The target is an Hpt domain-containing protein from Jannaschia, and the binder is a minibinder of 83 residues.

Target sequence: MTETLTLPAKTEAVEFDHDVLADLCSLHGAEIETFLTEYLLHIGRLIDRTARLLRQGDVARLERTCLDLAELSRTIGMRTVTQAAHAVRDAIAAEDPAALAACGARLVRLGHPAAIETWTVRTATTA

Starting binder: SPRQPAFGILLLAFVDRIAERLSPDQRRQLQDFLDRLAEEGGLAPDEIAQRVIDFMREELGVSDEALAGLIRYRDWRREARAQ

Predicted starting complex, target first:
């Protein structure tokens, strides 16, 4: 049976660099939505991998996965996810298990494609 | 669904670019409009884009030059739907 999840009322928004997206639109034209969708699906799979690697404590693979994630998210202007992926890498480098757990949990929440499915103009866009 | 996230991301990218030049009061009006539009439902992507274009032009006084990217995006979606 599929579990029903209730999202926290205070979910952090994922911010996009609209100049990056505009440039991608110019480059890809009518194919932009397909291009972006493929990146979002790949990012989602990497986030799933991040969650698994956190549970396993495999920090070497986790660091590499977050590096890949930062590159993919940067390419589509997904600023919040890029920063969050780098924060995980920083926590690994600092050998700080509490920071790693917190940053990892944040990244998993931010990277879900449904979390970026908002069309609100945000003065409250969280950084 | 792949269709919905990409559309929403692209729409908001164009809207946010314009909104950077709006006053706080105008941003609140735009946000209220977008909230109402999201509740309406049943609109195709080009129809949503058209509604946003009309609101920004008519209620917020945004120039056609500033709206150009959003207008081109609406045109691409309109063409895609017509096929």
């Amino acid at each position: 049976m599929t579990e029903t999840l209730t999202l926290p009322a205070k979910t952090e928004a994922v911010e996009f660099d609209h100049d990056v997206l505009a440039d991608l639109c110019s480059l890809h034209g009518a194919e932009i939505e397909t291009f972006l969708t493929e990146y979002l699906l790949h990012i989602g799979r990497l986030i799933d991998r991040t969650a698994r690697l956190l549970r396993q404590g495999d920090v070497a693979r986790l660091e590499r996965t977050c590096l890949d994630l930062a590159e993919l998210s940067r390419t589509i202007g997904m600023r919040t996810v890029t920063q969050a992926a780098h924060a995980v890498r920083d926590a690994i480098a600092a050998e700080d298990p509490a920071a790693l757990a917190a940053c990892g949990a944040r990244l998993v929440r931010l990277g879900h494609p449904a979390a970026i499915e908002t069309w609100t103009v945000r003065t409250a866009t969280t950084a | 669904s792949p269709r919905q996230p990409a559309f929403g991301i692209l729409l908001l990218a164009f809207v946010d670019r314009i909104a950077e030049r709006l006053s706080p009061d105008q941003r609140r009006q735009l946000q209220d409009f977008l909230d109402r539009l999201a509740e309406e439902g049943g609109l195709a992507p080009d129809e949503i884009a058209q509604r946003v274009i009309d609101f920004m032009r008519e209620e917020l006084g945004v120039s056609d030059e500033a709206l150009a990217g959003l207008i081109r995006y609406r045109d691409w979606r309109r063409e895609a739907r017509a096929q």

Every structure and every verdict on binding here is computed, with stronger or weaker judged from the modelled interfaces and not from any experiment.

### Pro5Gln with Asp16Ser

Both mutations fall on the binder's helix 1. In the starting design, Pro5 rests against the target's Glu117, while Asp16 only grazes His18 and Val121. The mutant replaces both with uncharged polar side chains.

Predicted affinity increases, and this mutant becomes the running best. Gln5 now sits against the target's Ile116 and Ser16 against His18, although the binder's Leu12 gives up its contact with Trp119. Losing a negative charge at position 16 may help, but the contacts don't settle it, and the two mutations can't be separated.

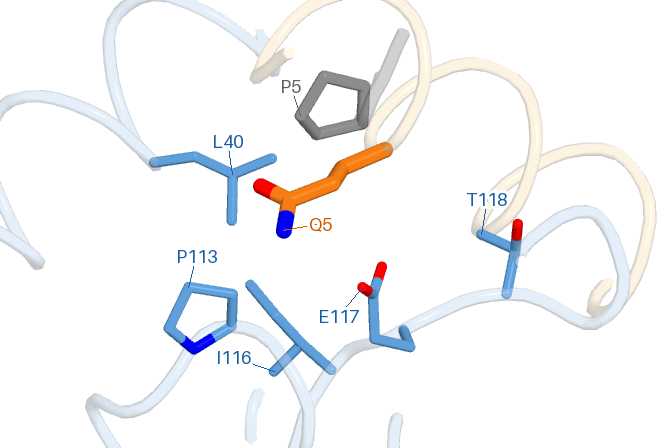
Close-up of Pro5Gln, with the old side chain in gray, the new one in orange and the target's Leu40, Pro113, Ile116, Glu117 and Thr118 in blue. Each close-up shows one of several predicted models, with close polar atoms joined by dashes; the text follows the consensus of the predictions, so the two can differ.

### Ala13Ile

Ala13, also on helix 1, lies against the target's His18 and Leu21. This mutation swaps its small methyl group for a larger, branched, greasy side chain.

The result is a large predicted loss, so the running best stays as it was. The model no longer places Ile13 with any confidence, which leaves no contacts to read. Perhaps the branched side chain is a poor fit for the space beside His18 and Leu21, but that is only a guess from its shape.

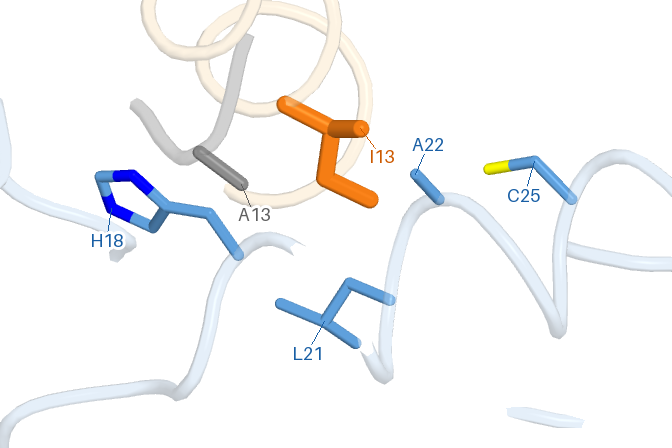
Close-up of Ala13Ile, with the target's His18, Leu21, Ala22 and Cys25.

### Phe7Leu with Glu39Asp

Phe7 on helix 1 stacks its bulk against the target's Trp119. Glu39, on helix 2, has no lasting contact with the target. The mutant shortens both: an aromatic ring becomes Leu, and one acid becomes a smaller one.

Predicted binding is far weaker, and the mutant is dropped. Leu7 ends up against Glu33 instead of Trp119, and the whole pose moves. The side chain of Gln31 gains a hydrogen bond to the backbone of Val121, but Leu34 loses its backbone hydrogen bond to Trp119, Tyr73 its hydrogen bond to Glu33, and Trp76 its contact with Gly29. Trading a greasy aromatic neighbor for an acidic one is a likely part of the problem, though the pairing leaves some doubt.

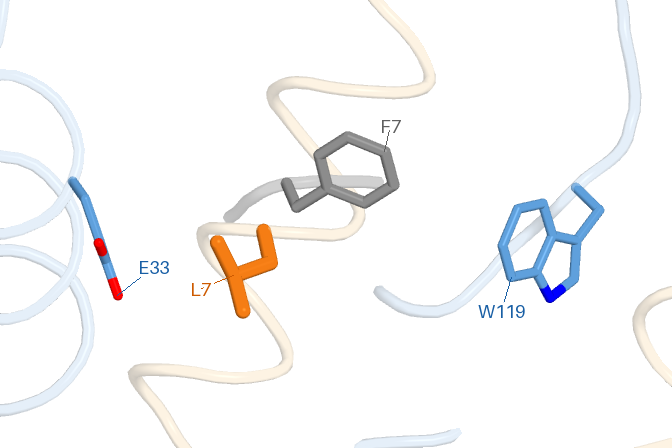
Close-up of Phe7Leu, with the target's Glu33 and Trp119.

### Leu12Asp with Ala13Phe

Two neighbors on helix 1 change together. Leu12 has only a marginal touch on the target's Thr118 and Trp119, and Ala13 still lies against His18 and Leu21. One mutation puts a charge in place of a greasy side chain; the other puts a large aromatic ring in place of a methyl group.

Here comes a large predicted gain, and the double mutant is the new running best. Phe13 reaches His18, Leu21, Ala22 and Cys25, while Asp12 sits against Thr118. The pose shifts, costing Ile9 its contact with Leu36 and Arg17 both its contact with His18 and its salt bridge to Asp19. The wider greasy contact of Phe13 probably outweighs those losses, but no mutant tests it without Asp12.

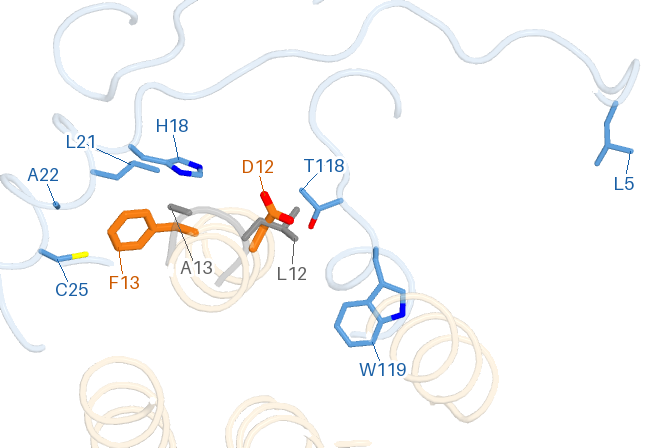
Close-up of Ala13Phe and Leu12Asp, with the target's Leu5, His18, Leu21, Ala22, Cys25, Thr118 and Trp119.

### Gly8Asn with Ile9Met

Gly8, on helix 1, makes a backbone hydrogen bond to the target's Thr120. Next to it, Ile9 nestles among Phe16, Leu21 and Leu40. The mutant gives position 8 a polar side chain and position 9 a longer, more flexible one.

Predicted affinity drops sharply, and the running best is kept. The Asn8 side chain does find a hydrogen bond, to the backbone of Glu117, and Met9 touches Phe16, Leu36, Leu40 and Ile76. Yet Met9 loses Leu21, the pose shifts, and Leu37 comes away from Trp119. Flexible Met may hold this greasy site less firmly than compact Ile, but Asn8 could equally be to blame.

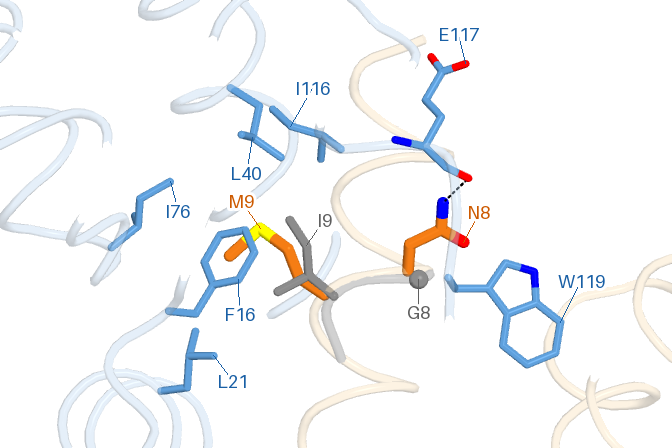
Close-up of Ile9Met and Gly8Asn, with the target's Phe16, Leu21, Leu40, Ile76, Ile116, Glu117 and Trp119.

### Gln4Met with Trp76Leu

Gln4, near the start of helix 1, brushes the target's Val121, Ala124 and Thr125. Trp76, on helix 4, leans on Ala30. Both positions receive medium-sized greasy side chains.

Predicted binding barely changes, so the mutant doesn't replace the running best. Met4 has no steady contact, and Leu76 still covers Ala30. Elsewhere, Ala6 loses Leu36 and Leu34 loses Trp119. With Ala30 as its only partner here, Trp76 may be offering little that a smaller greasy side chain can't.

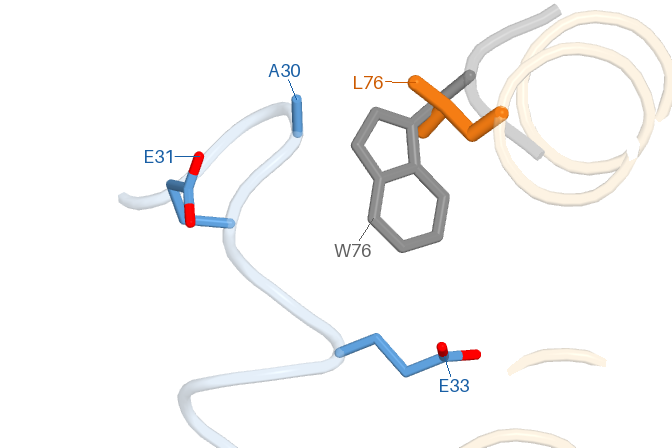
Close-up of Trp76Leu, with the target's Ala30, Glu31 and Glu33.

### Arg77Gln

Arg77 on helix 4 sits against the target's Glu33 and forms a salt bridge with it. The mutation keeps a polar side chain but removes the positive charge.

There is no real change in predicted affinity, and the running best stands. Gln77 replaces the salt bridge with a hydrogen bond to the same Glu33, which may be enough to make up for the lost charge in this version of the interface.

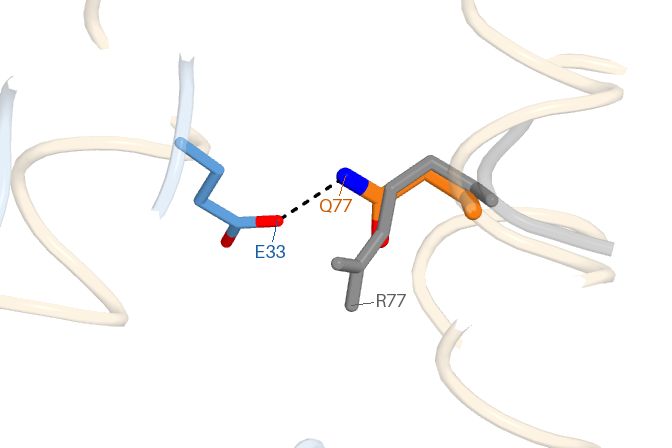
Close-up of Arg77Gln, with the target's Glu33.

### Trp76Arg with Arg77Gln

The same Gln at position 77 now comes with a second mutation beside it. Trp76 still leans on Ala30, and Arg77 still pairs with Glu33, before the change. Together the two mutations move the positive charge one residue along helix 4.

Predicted binding again holds about level, and the running best is unchanged. Arg76 keeps the contact with Ala30, and Gln77 makes its hydrogen bond to Glu33. Since both target residues keep a partner, the flat result is unsurprising.

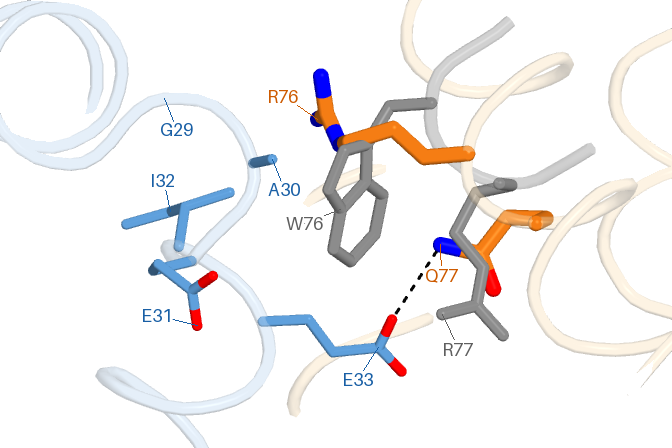
Close-up of Trp76Arg and Arg77Gln, with the target's Gly29, Ala30, Glu31, Ile32 and Glu33.

### Ala80Arg

Ala80, further along helix 4, has no steady contact with the target. The mutation gives it a long, positively charged side chain.

This brings a predicted gain, and the mutant becomes the running best. Arg80 lies against Ala30 and Glu31, forms a salt bridge with Glu31 and adds a hydrogen bond to Thr34. Tyr73 also settles against Glu33, and Trp76 against Cys25. The simplest reading is opposite charges: an arginine now meets an acidic residue that the old alanine left alone.

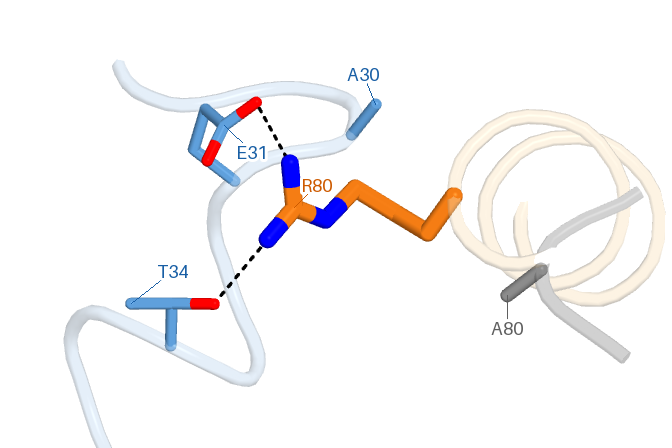
Close-up of Ala80Arg, with the target's Ala30, Glu31 and Thr34.

### Arg77Lys

Position 77 is tried again, now with Arg80 in place. Arg77 still holds Glu33 by contact and salt bridge, and Lys would keep the positive charge.

Predicted affinity decreases, leaving the running best in place. Lys77 retains both the contact and the salt bridge, so its own contacts don't explain the loss. The pose shifts, however: Phe14 and Trp76 both leave Cys25, and Tyr73 no longer rests on Glu33. Those losses may account for the weaker prediction.

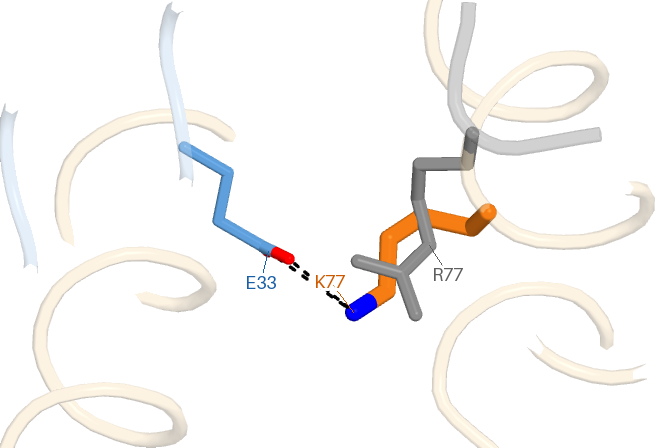
Close-up of Arg77Lys, with the target's Glu33.

### Trp76Arg

In the running best, Trp76 touches more than before: Cys25, Gly29, Ala30 and Ile32. The mutation replaces this broad aromatic side chain with a charged one, this time on its own.

Predicted binding is weaker, and the mutant is set aside. Arg76 keeps only Ala30. Arg80 gains a salt bridge to Glu33 but loses its packing against Ala30 and Glu31, and Phe14 loses Cys25. A charged side chain is probably a poor substitute for a large greasy surface beside Cys25 and Ile32.

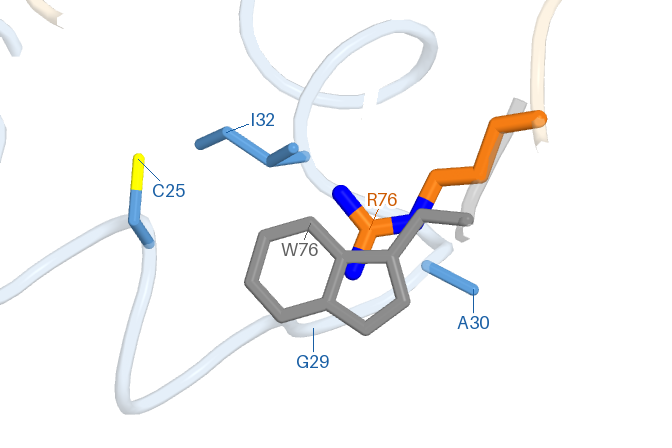
Close-up of Trp76Arg, with the target's Cys25, Gly29, Ala30 and Ile32.

### Gln31Ala

Gln31 is on helix 2, where it makes only a faint contact with the target's Arg122. The mutation trims it to a methyl group.

Predicted affinity stays essentially flat, and the running best carries on. Ala31 has no steady contact with the target, which fits: there was little to lose.

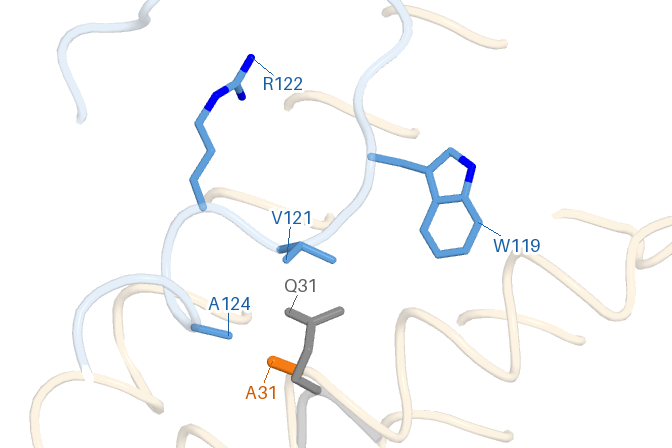
Close-up of Gln31Ala, with the target's Trp119, Val121, Arg122 and Ala124.

### Gly8Met

Gly8 on helix 1 no longer has a steady contact with the target in the running best. The mutation adds a long, greasy side chain where there was none.

The outcome is a predicted loss, and the running best remains. Met8 does gain contacts, with Glu117 and Trp119. But Phe14 and Trp76 lose Cys25, and Tyr73 loses its contact with Glu33. The added bulk may disturb the fit elsewhere, costing more than it brings.

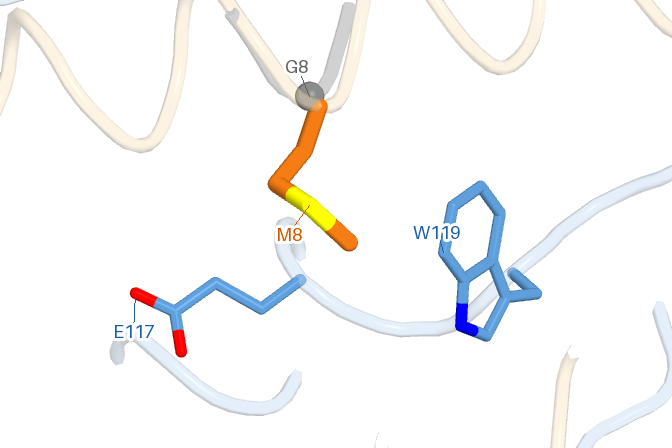
Close-up of Gly8Met, the old binder laid onto the new pose, with the target's Glu117 and Trp119.

### Arg77Gln, with Arg80 present

This mutation has been seen before, but in a binder without Arg80. Arg77 again starts out packed and salt-bridged to Glu33.

This time predicted binding is weaker, and the running best is kept. Gln77 makes its hydrogen bond to Glu33, and Arg80 picks up a salt bridge to Glu33 and a hydrogen bond to the backbone of Ala30. In exchange, Tyr73 loses both its hydrogen bond and its packing with Glu33, and Trp76 loses Cys25. The missing charge may matter, but Lys77 kept its charge and also fell, so charge alone can't be the full account.

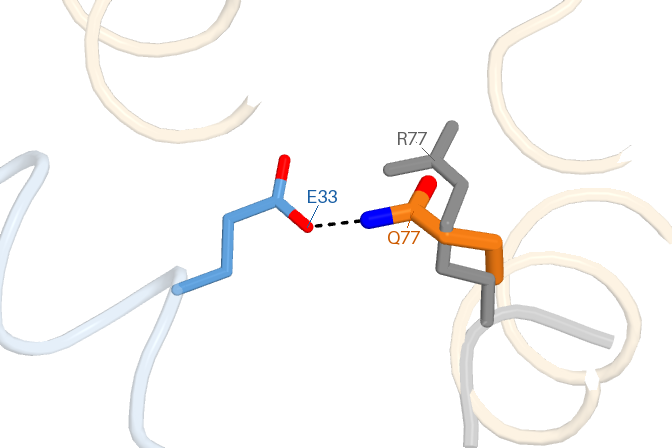
Close-up of Arg77Gln, the old binder laid onto the new pose, with the target's Glu33.

### Phe14Tyr

Phe14, on helix 1, rests against the target's Cys25. The mutation keeps the aromatic ring and adds a hydroxyl group.

Predicted affinity decreases, and the running best doesn't change. Tyr14 hardly meets Cys25. Trp76 loses Cys25 and Ile32, while Arg80 exchanges its packing on Ala30 for a hydrogen bond to that residue's backbone. The likely cost is a polar group placed where a purely greasy ring sat well.

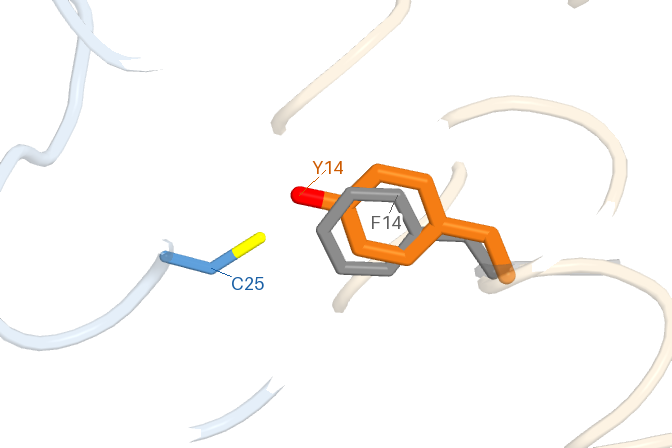
Close-up of Phe14Tyr, with the target's Cys25.

### Phe14Lys with Leu34Ala

Phe14 is still against Cys25, and Leu34, on helix 2, is against Trp119. One mutation exchanges a ring for a flexible charged chain; the other cuts a greasy side chain down to a methyl group.

A large predicted loss follows, and the running best stays. Lys14 has no steady contact. Ala34 still touches Trp119, and Val52 joins it there. Tyr73 loses its packing on Glu33, and Trp76 loses Cys25 and Gly29. Losing the greasy ring at position 14 is a plausible cause, though the smaller residue at 34 may contribute.

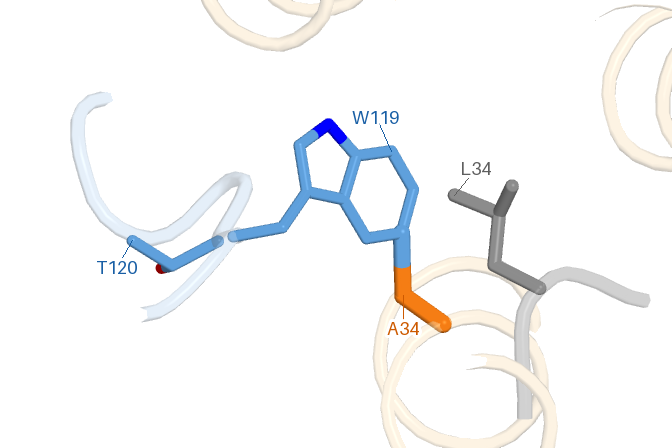
Close-up of Leu34Ala, with the target's Trp119 and Thr120.

### The final design

The overall best is the Ala80Arg mutant, which also carries Pro5Gln, Asp16Ser, Leu12Asp and Ala13Phe. Its predicted gain over the starting design is large.

Final binder: SPRQQAFGILLDFFVSRIAERLSPDQRRQLQDFLDRLAEEGGLAPDEIAQRVIDFMREELGVSDEALAGLIRYRDWRRERRAQ

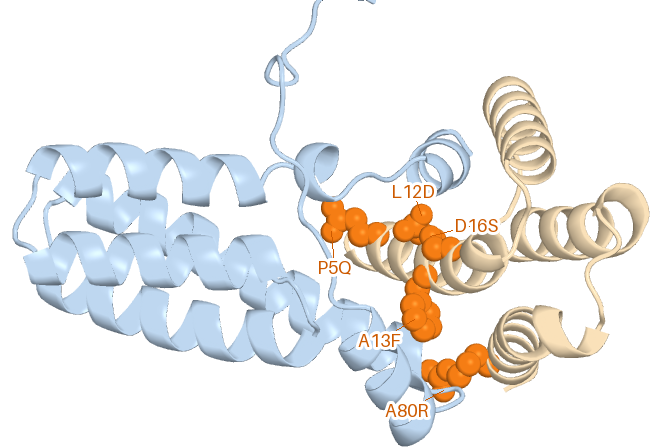
The whole final complex, with the target in pale blue, the binder in pale orange and the side chains that differ from the start as orange spheres.

### What this target wants from a binder

The predictions favor a greasy face on helix 1. Position 13 does best with Phe against His18, Leu21 and Ala22, though it arrived with Asp12; Ile there fares far worse. Position 14 wants a plain Phe at Cys25, since even Tyr weakens the prediction. Ile9 and Phe7 look worth keeping, but both were tested only in pairs. Position 8 is best left as Gly: Met costs predicted affinity, and Asn does no better in its pair.

Helix 4 supplies the charge. Arg80 suits Glu31 and Thr34, and Arg77 suits Glu33. With Arg80 present, neither Lys nor Gln replaces Arg77 without a predicted loss, although Gln was neutral earlier. Trp76 follows the same pattern: replaceable when it touched only Ala30, but valuable once it also covers Cys25, Gly29 and Ile32.

What to avoid, then, is polar or charged side chains facing Cys25, and added bulk at position 8. Position 31 tolerates Ala, so it is a freer place to change. A mutation's value also depends on its background, so a neutral result is worth testing again once the interface around it has changed.